# Refining a nanobody against a Selenomonas DUF1659 protein

The target is a DUF1659 domain-containing protein from Selenomonas, and the sequence used may be a single domain of it. Its binding site spans a helix, a strand and a loop, mixing hydrophobic and charged side chains.

Target: MAKKSEQATKLVLKVVTGQKADGTLSTAQRAFAGMNPALADEDILSIGTKLGALQRYEIAAVGRTDSAQIVAE

Starting nanobody: QVQLVESGGGLVQPGGSLRLSCAASGFTVDDDVVAWFRQAPGKEREGVSWLVSKYGWITYVDSVKDRFTISRHNANNTVYLQMNMLKPEDTAIYYCAALEEITVGGRRRLINYWGQGTQVTVSS

Co-folded model of the target and the binder:
């Protein structure tokens, strides 16, 4: 049997920082570490929306980055 | 009438420590999100630390990780920021912020609140 080890989850907030010369949007990402890997995507979205309300840039997306090692039981 | 009042700022030498306090009234620090932000001269205000009570989640911007600790003390309705190993680049006005989700007319709204700020200066 195999299991995940050293799980880490980051909440990623993608914000609009401006507009490029060709009319497309400039964006930046902000990552927030130490999130519980077991949280549902709905919880991630709720947290990201609230964090977005405390900063001035428009939120383009709320996401997550997950990492883990796979090891034998 | 929510109020957040910061205190504990001051002048310290590099490597020193300060403990900032944010006393809340009209708002329970255990309700939703409480955070610390800072703004250095000529720069945008940036987030430093977040405490998300519903999920028991605490996080920091990378530049202060392992040096700063956010905590809350519910009995006195206060949030703290313990700042250790202070560097000149930590010099800024530090603001306490809170975010509350409320229901008005059956709709959920997000209301944010800010304190007045407290100056932290790290200089030899």
């Amino acid at each position: 049997m195999a299991k995940k080890s050293e799980q880490a989850t980051k909440l990623v907030l993608k914000v609009v920082t401006g507009q490029k010369a060709d009319g497309t949007l400039s964006t930046a990402q902000r990552a927030f570490a130490g999130m519980n890997p077991a949280l549902a995507d709905e919880d991630i979205l709720s947290i990201g929306t609230k964090l977005g309300a405390l900063q001035r840039y428009e939120i383009a997306a709320v996401g997550r980055t997950d990492s883990a090692q796979i090891v034998a039981e | 009438q929510v109020q957040l009042v910061e205190s504990g700022g001051g002048l310290v030498q590099p490597g020193g420590s300060l403990r900032l306090s944010c006393a809340a009234s009209g708002f329970t620090v255990d309700d939703d999100v409480v955070a610390w932000f800072r703004q250095a001269p000529g720069k945008e205000r940036e987030g430093v630390s977040w405490l998300v009570s519903k999920y028991g989640w605490i996080t920091y911007v990378d530049s202060v990780k392992d040096r700063f600790t956010i905590s809350r003390h519910n009995a006195n309705n206060t949030v703290y920021l313990q700042m250790n190993m202070l560097k000149p680049e930590d010099t800024a006005i530090y603001y306490c912020a809170a975010l509350e989700e409320i229901t008005v007319g059956g709709r959920r709204r997000l209301i944010n609140y800010w304190g007045q700020g407290t100056q932290v200066t790290v200089s030899s």

Residues are numbered sequentially along each chain, not by an antibody scheme, and belong to the nanobody unless marked as the target's. All structures and outcomes here were predicted, and no binding was measured. Each mutant was built on the working design, the best so far, and compared with it.

## L99→W + L110→Y

In CDR3, L99 lay against target K50, A53 and L54, and L110 against target T49, K50 and A53. The predicted consequence for complex formation was a large loss. No reliable complex emerged, perhaps because two aromatic rings were too bulky so close to the helix.

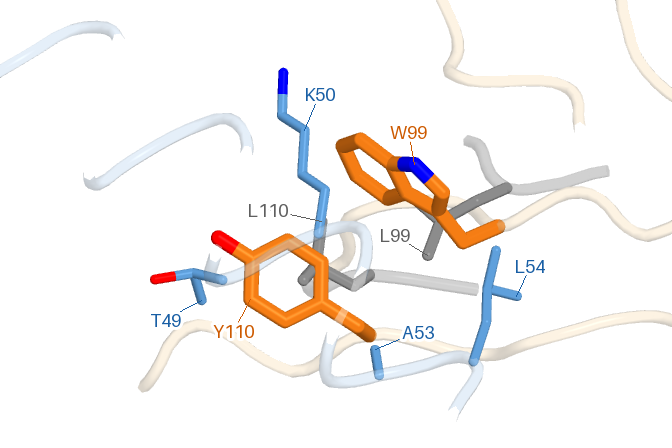
L99→W + L110→Y beside target T49, K50, A53 and L54, with old side chains gray, new ones orange and target residues blue. Each close-up shows one of several predicted models, with close polar atoms joined by dashes; the description keeps to bonds found in a majority of the models.

## W57→Y + L99→V

W57 in CDR2 touched target L11, F32 through M35, I47 and L51, and hydrogen-bonded to the backbone of target A33 and G34. This time its replacement accompanied a shortening of L99. Together they brought a predicted improvement in binding, and the mutant became the working design.

Y57 covered only target A33 through M35 but kept the A33 hydrogen bond, while V99 retained leucine's partners. T59 lost its hold on the target. Smaller residues may have seated more comfortably, though the contacts alone do not explain the gain.

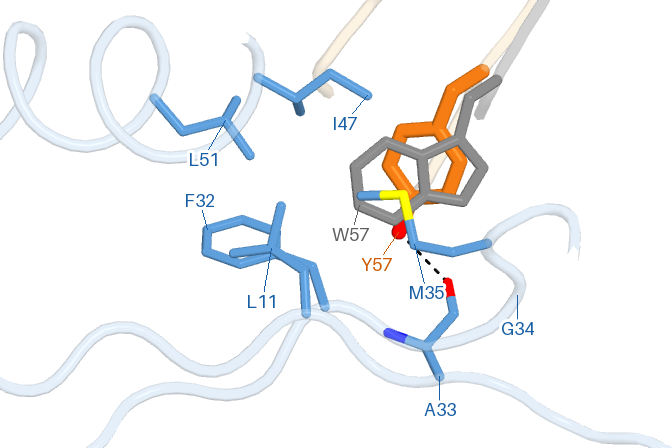
W57→Y with target L11, F32 through M35, I47 and L51.

## Y57→F + V99→I

These replacements removed the hydroxyl from Y57, which bonded to target A33, and enlarged V99 against the helix. The mutant was predicted to bind more loosely and was dropped. I99 kept the same partners and W50 reached target R30, but F57 touched only target G34 and M35. The missing hydrogen bond is a plausible cause.

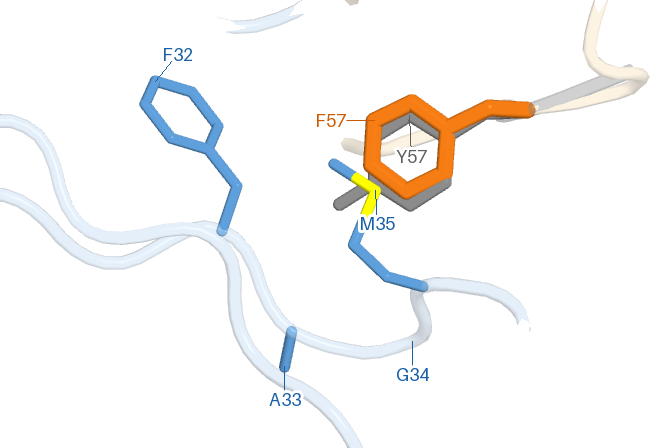
Y57→F with target F32, A33, G34 and M35.

## W50→V + E101→L

W50 rested on target F32 and L51, while E101 formed a salt bridge with target K50. With both replaced, predicted binding fell sharply, and the nanobody found no dependable position. Losing a broad hydrophobic surface and a charge pair together was probably too much.

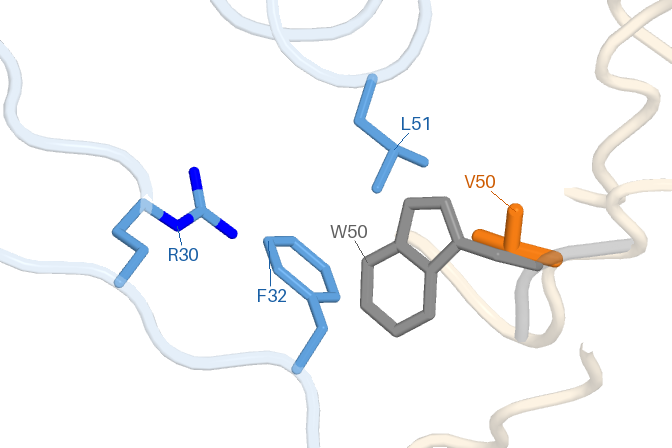
W50→V with target R30, F32 and L51.

## D31→P + V34→L + I58→R + V104→I

D31 grazed target K50, and the other three had no lasting target contact. Set against the working design, this mutant was a weaker binder in the model. None of the new residues engaged the target, although D32, V33 and W114 gained contacts with its helix. These changes leave the decline unexplained.

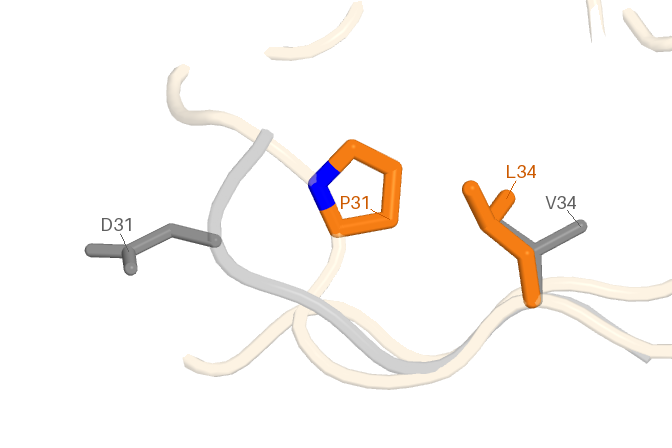
D31→P + V34→L, with the old binder laid onto the new pose and no target residue near enough to draw.

## D31→S + Y55→T + Y57→R + L110→I

Y55 in CDR2 nestled against target L39, D43 and I47 and hydrogen-bonded to that aspartate. It changed along with Y57 on the target loop, L110 on the helix and the peripheral D31. The computed effect on binding was a heavy loss, with no credible complex. Removing both tyrosine rings may have undone CDR2's grip.

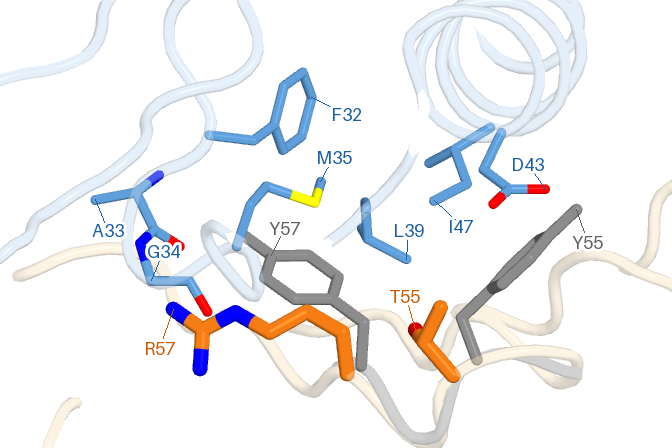
Y57→R + Y55→T, laid onto the earlier design's pose, with target F32 through M35, L39, D43 and I47.

## D31→I + D32→E + K54→G + N112→A

N112 hydrogen-bonded to the backbone of target A53, and D31 brushed target K50. Neither D32 nor K54 held a steady contact in the working design. Introducing the four replacements improved predicted binding, and all were carried forward.

E32 formed a salt bridge with target K50, perhaps helped by its longer reach, while E101 lost its own and V99 left that lysine. E44's salt bridge to target R56 also disappeared. A112 only skimmed the helix, and I31 and G54 stayed clear. Meanwhile W50, V52 and W114 gained contacts with target R30, L51 and L54, respectively. Added packing may have outweighed the lost polar bonds, but no single replacement can be credited.

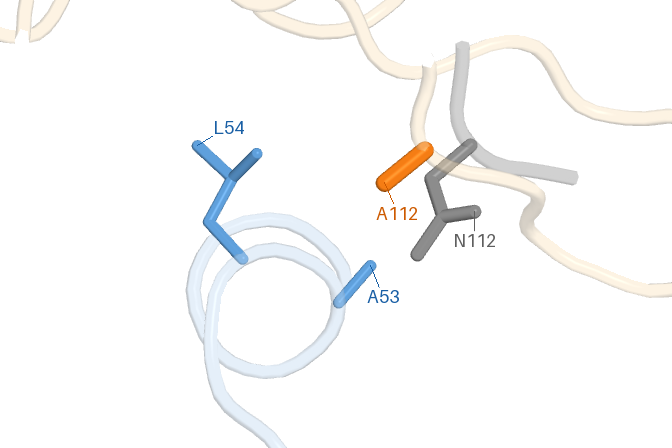
N112→A with target A53 and L54.

## V29→S + R109→Y + I111→V + A112→G

Of these four, only A112 reached the target, lightly touching its A53 and L54. Predicted binding was about on par with the working design, which stayed in place. G112 kept the same faint contacts and A97 met target L54, suggesting that these peripheral positions tolerate some change.

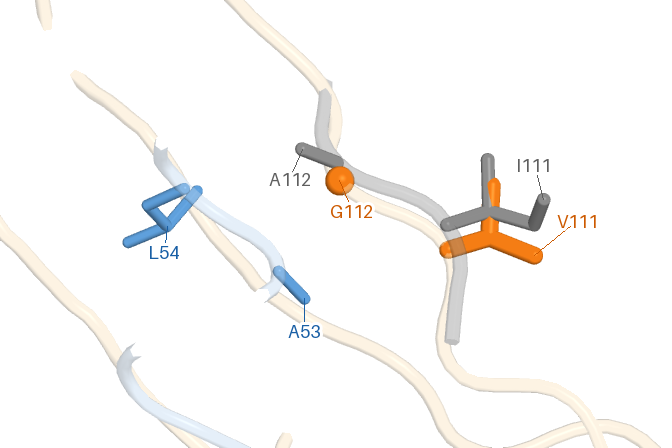
A112→G + I111→V with target A53 and L54.

## V29→G + S53→P

Neither V29 in CDR1 nor S53 in CDR2 had a stable target contact. With both replaced, modelled binding was enhanced, giving a new working design. G29 and P53 also stayed off the target, while V33 gained target L51 and V52 lost target I47. Glycine permits more backbone shapes and proline fewer, so the benefit may have come indirectly through loop geometry.

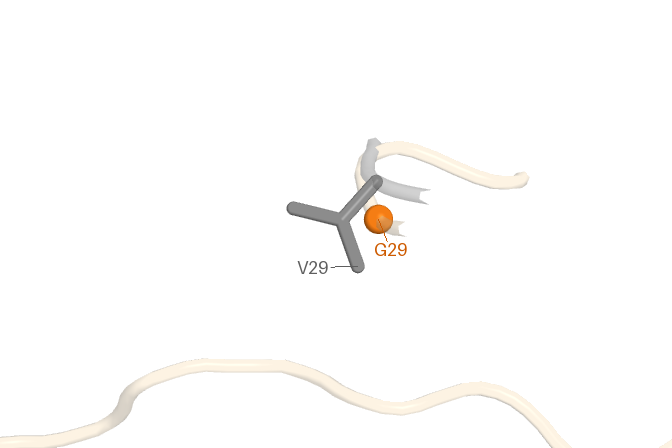
V29→G, with no target residue close enough to show.

## Y55→G + V99→E

Y55 still bonded to target D43, and V99 sat on target A53 and L54. This mutant was predicted to be a far weaker binder and had no convincing pose. Glycine removed the ring entirely, and glutamate put a charge against nonpolar residues, so either could have been responsible.

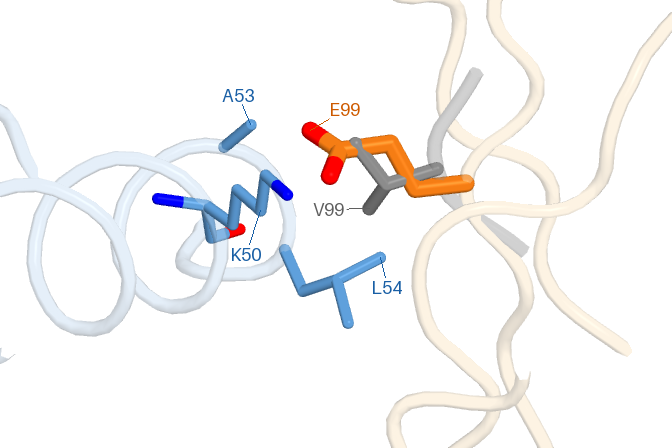
V99→E with target K50, A53 and L54.

## V33→T + W50→N + Y55→F + L110→N

V33 contacted target K50, L51 and L54, and W50 covered target R30, F32 and L51. Y55 and L110 held their usual sites by target D43 and T49. The predicted result was a large loss of binding.

T33 barely reached the helix, and N50 kept only target L51. F55 lost target L39 and the hydrogen bond to target D43, and E32's salt bridge broke. N110 gained a hydrogen bond to target T49, apparently poor compensation for so much lost hydrophobic packing.

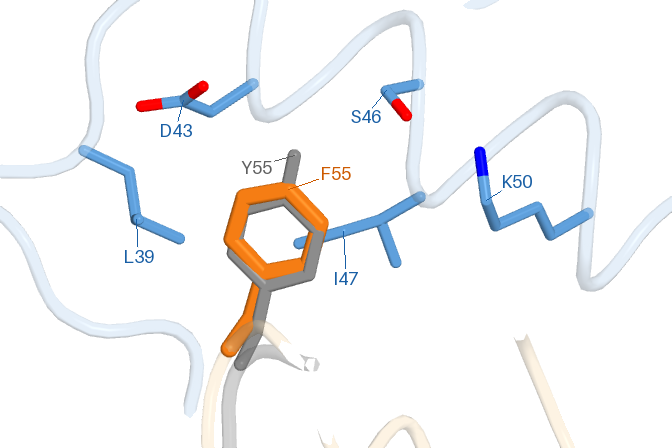
Y55→F with target L39, D43, S46, I47 and K50.

## E32→P + Y55→S

E32 paired with target K50, and Y55 with target D43. Replacing both caused a steep decline in predicted binding and left no trustworthy pose. Proline cannot form a salt bridge, and serine probably holds its hydroxyl too near the backbone to substitute for tyrosine.

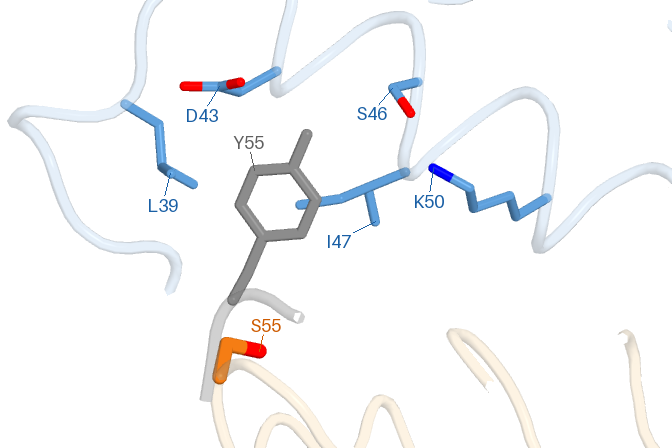
Y55→S with target L39, D43, S46, I47 and K50.

## Y55→I + Y57→K

Y55 packed around target I47, while Y57 now spanned target F32 through M35. The mutant was expected to bind far more loosely, and no clear binding arrangement appeared. Neither replacement offers a flat ring with a hydroxyl at its tip, which these sites seem to favor.

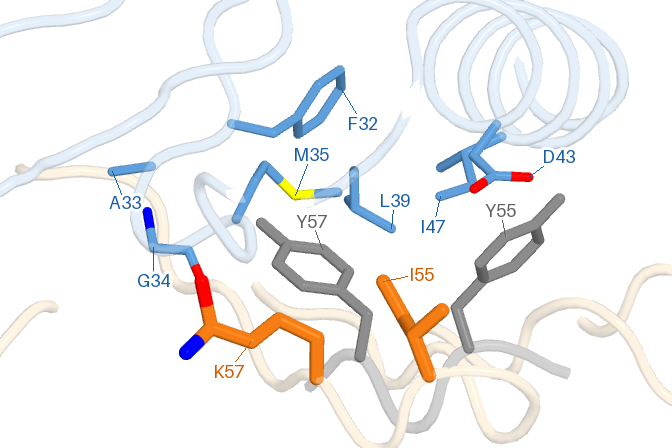
Y57→K + Y55→I with target F32 through M35, L39, D43 and I47.

## I31→P + E100→Q

Neither I31 nor E100 made a persistent target contact. With the pair replaced, predicted binding was roughly maintained, and the working design was retained. P31 and Q100 also remained outside the interface, which probably explains the tolerance.

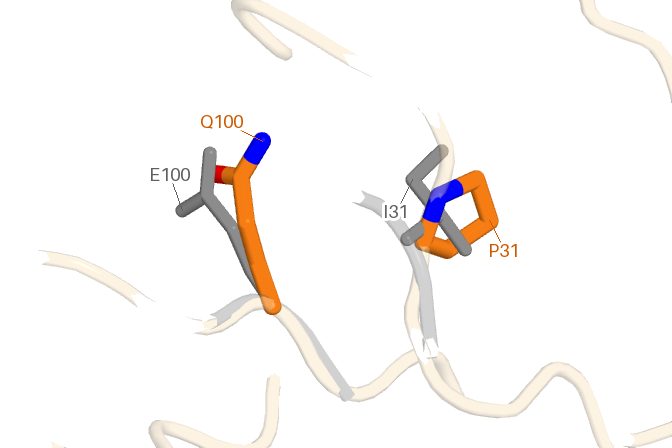
I31→P + E100→Q, with no target residue within drawing distance.

## A97→W + L110→Y

A97 just reached target L54, and L110 lay on target T49, K50 and A53. Compared with the working design, this was a much weaker predicted binder, without a reliable pose. As in the earlier mutant containing Y110, two large rings may have crowded the helix.

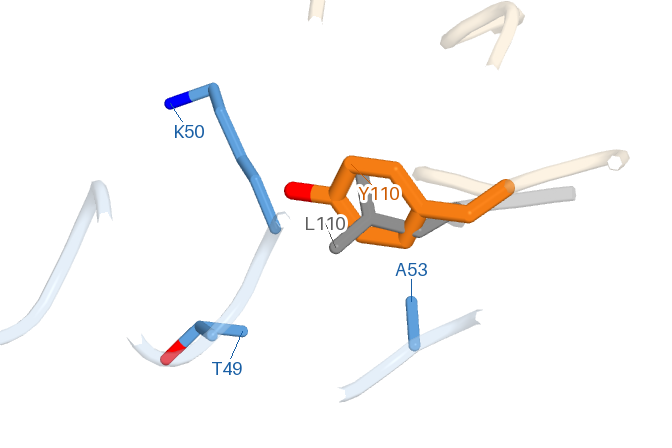
L110→Y with target T49, K50 and A53.

## Y57→S + L110→I

Y57 covered the target's strand and loop, bonding to its A33, while L110 pressed on the helix. The modelled consequence was a large loss of binding. S57 touched target M35 and bonded to the backbone of target N36 instead, and I110 lost target A53. T59 regained target F32 and A33, but evidently could not offset the reduced packing.

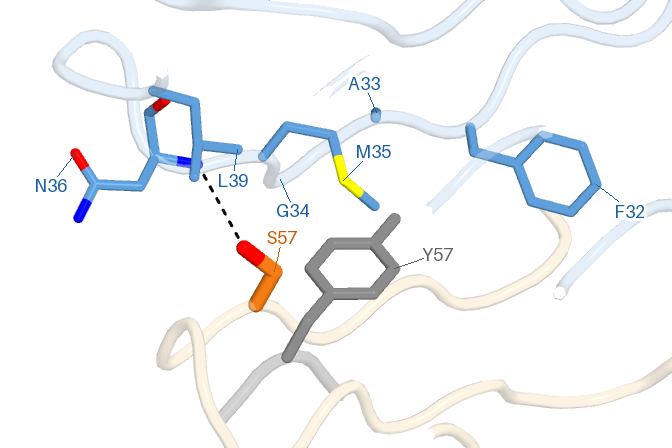
Y57→S with target F32 through N36 and L39.

## The final design

The best design carried V29→G + D31→I + D32→E + S53→P + K54→G + W57→Y + L99→V + N112→A. It was predicted to bind far better than the starting nanobody, with a confidently modelled interface.

Final nanobody: QVQLVESGGGLVQPGGSLRLSCAASGFTGDIEVVAWFRQAPGKEREGVSWLVPGYGYITYVDSVKDRFTISRHNANNTVYLQMNMLKPEDTAIYYCAAVEEITVGGRRRLIAYWGQGTQVTVSS

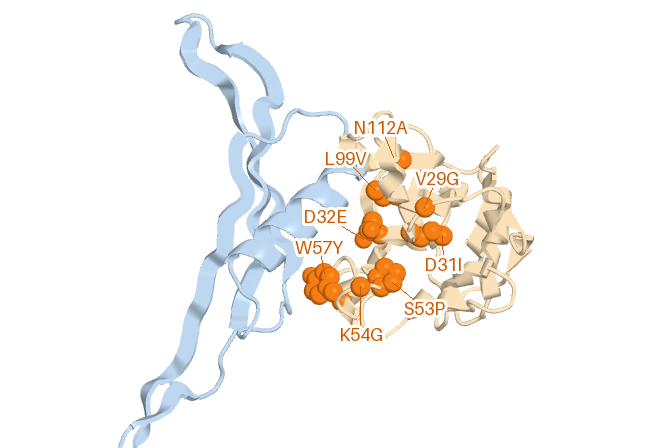
The whole final complex, with the target pale blue, the nanobody pale orange and side chains that differ from the start as orange spheres.

## What this target wants

The predictions favor three aromatic residues in CDR2: W50 over target R30, F32 and L51, Y55 packing on target L39 and I47 while bonding to target D43, and Y57 along target F32 through M35 with its backbone hydrogen bond.

Along the target helix, they favor modest hydrophobic side chains at V33, V52, V99 and L110, with framework F37 and W114 against target L54. An acidic partner for target K50, finally E32, completes the interface. Positions outside it, such as 29 and 53, may help through loop shape.

The predictions discourage removing the CDR2 rings or tyrosine hydroxyls, adding bulky aromatics at 97, 99 or 110, and putting polar or charged groups into the hydrophobic contacts. Because every mutant combined replacements, these preferences remain inferences.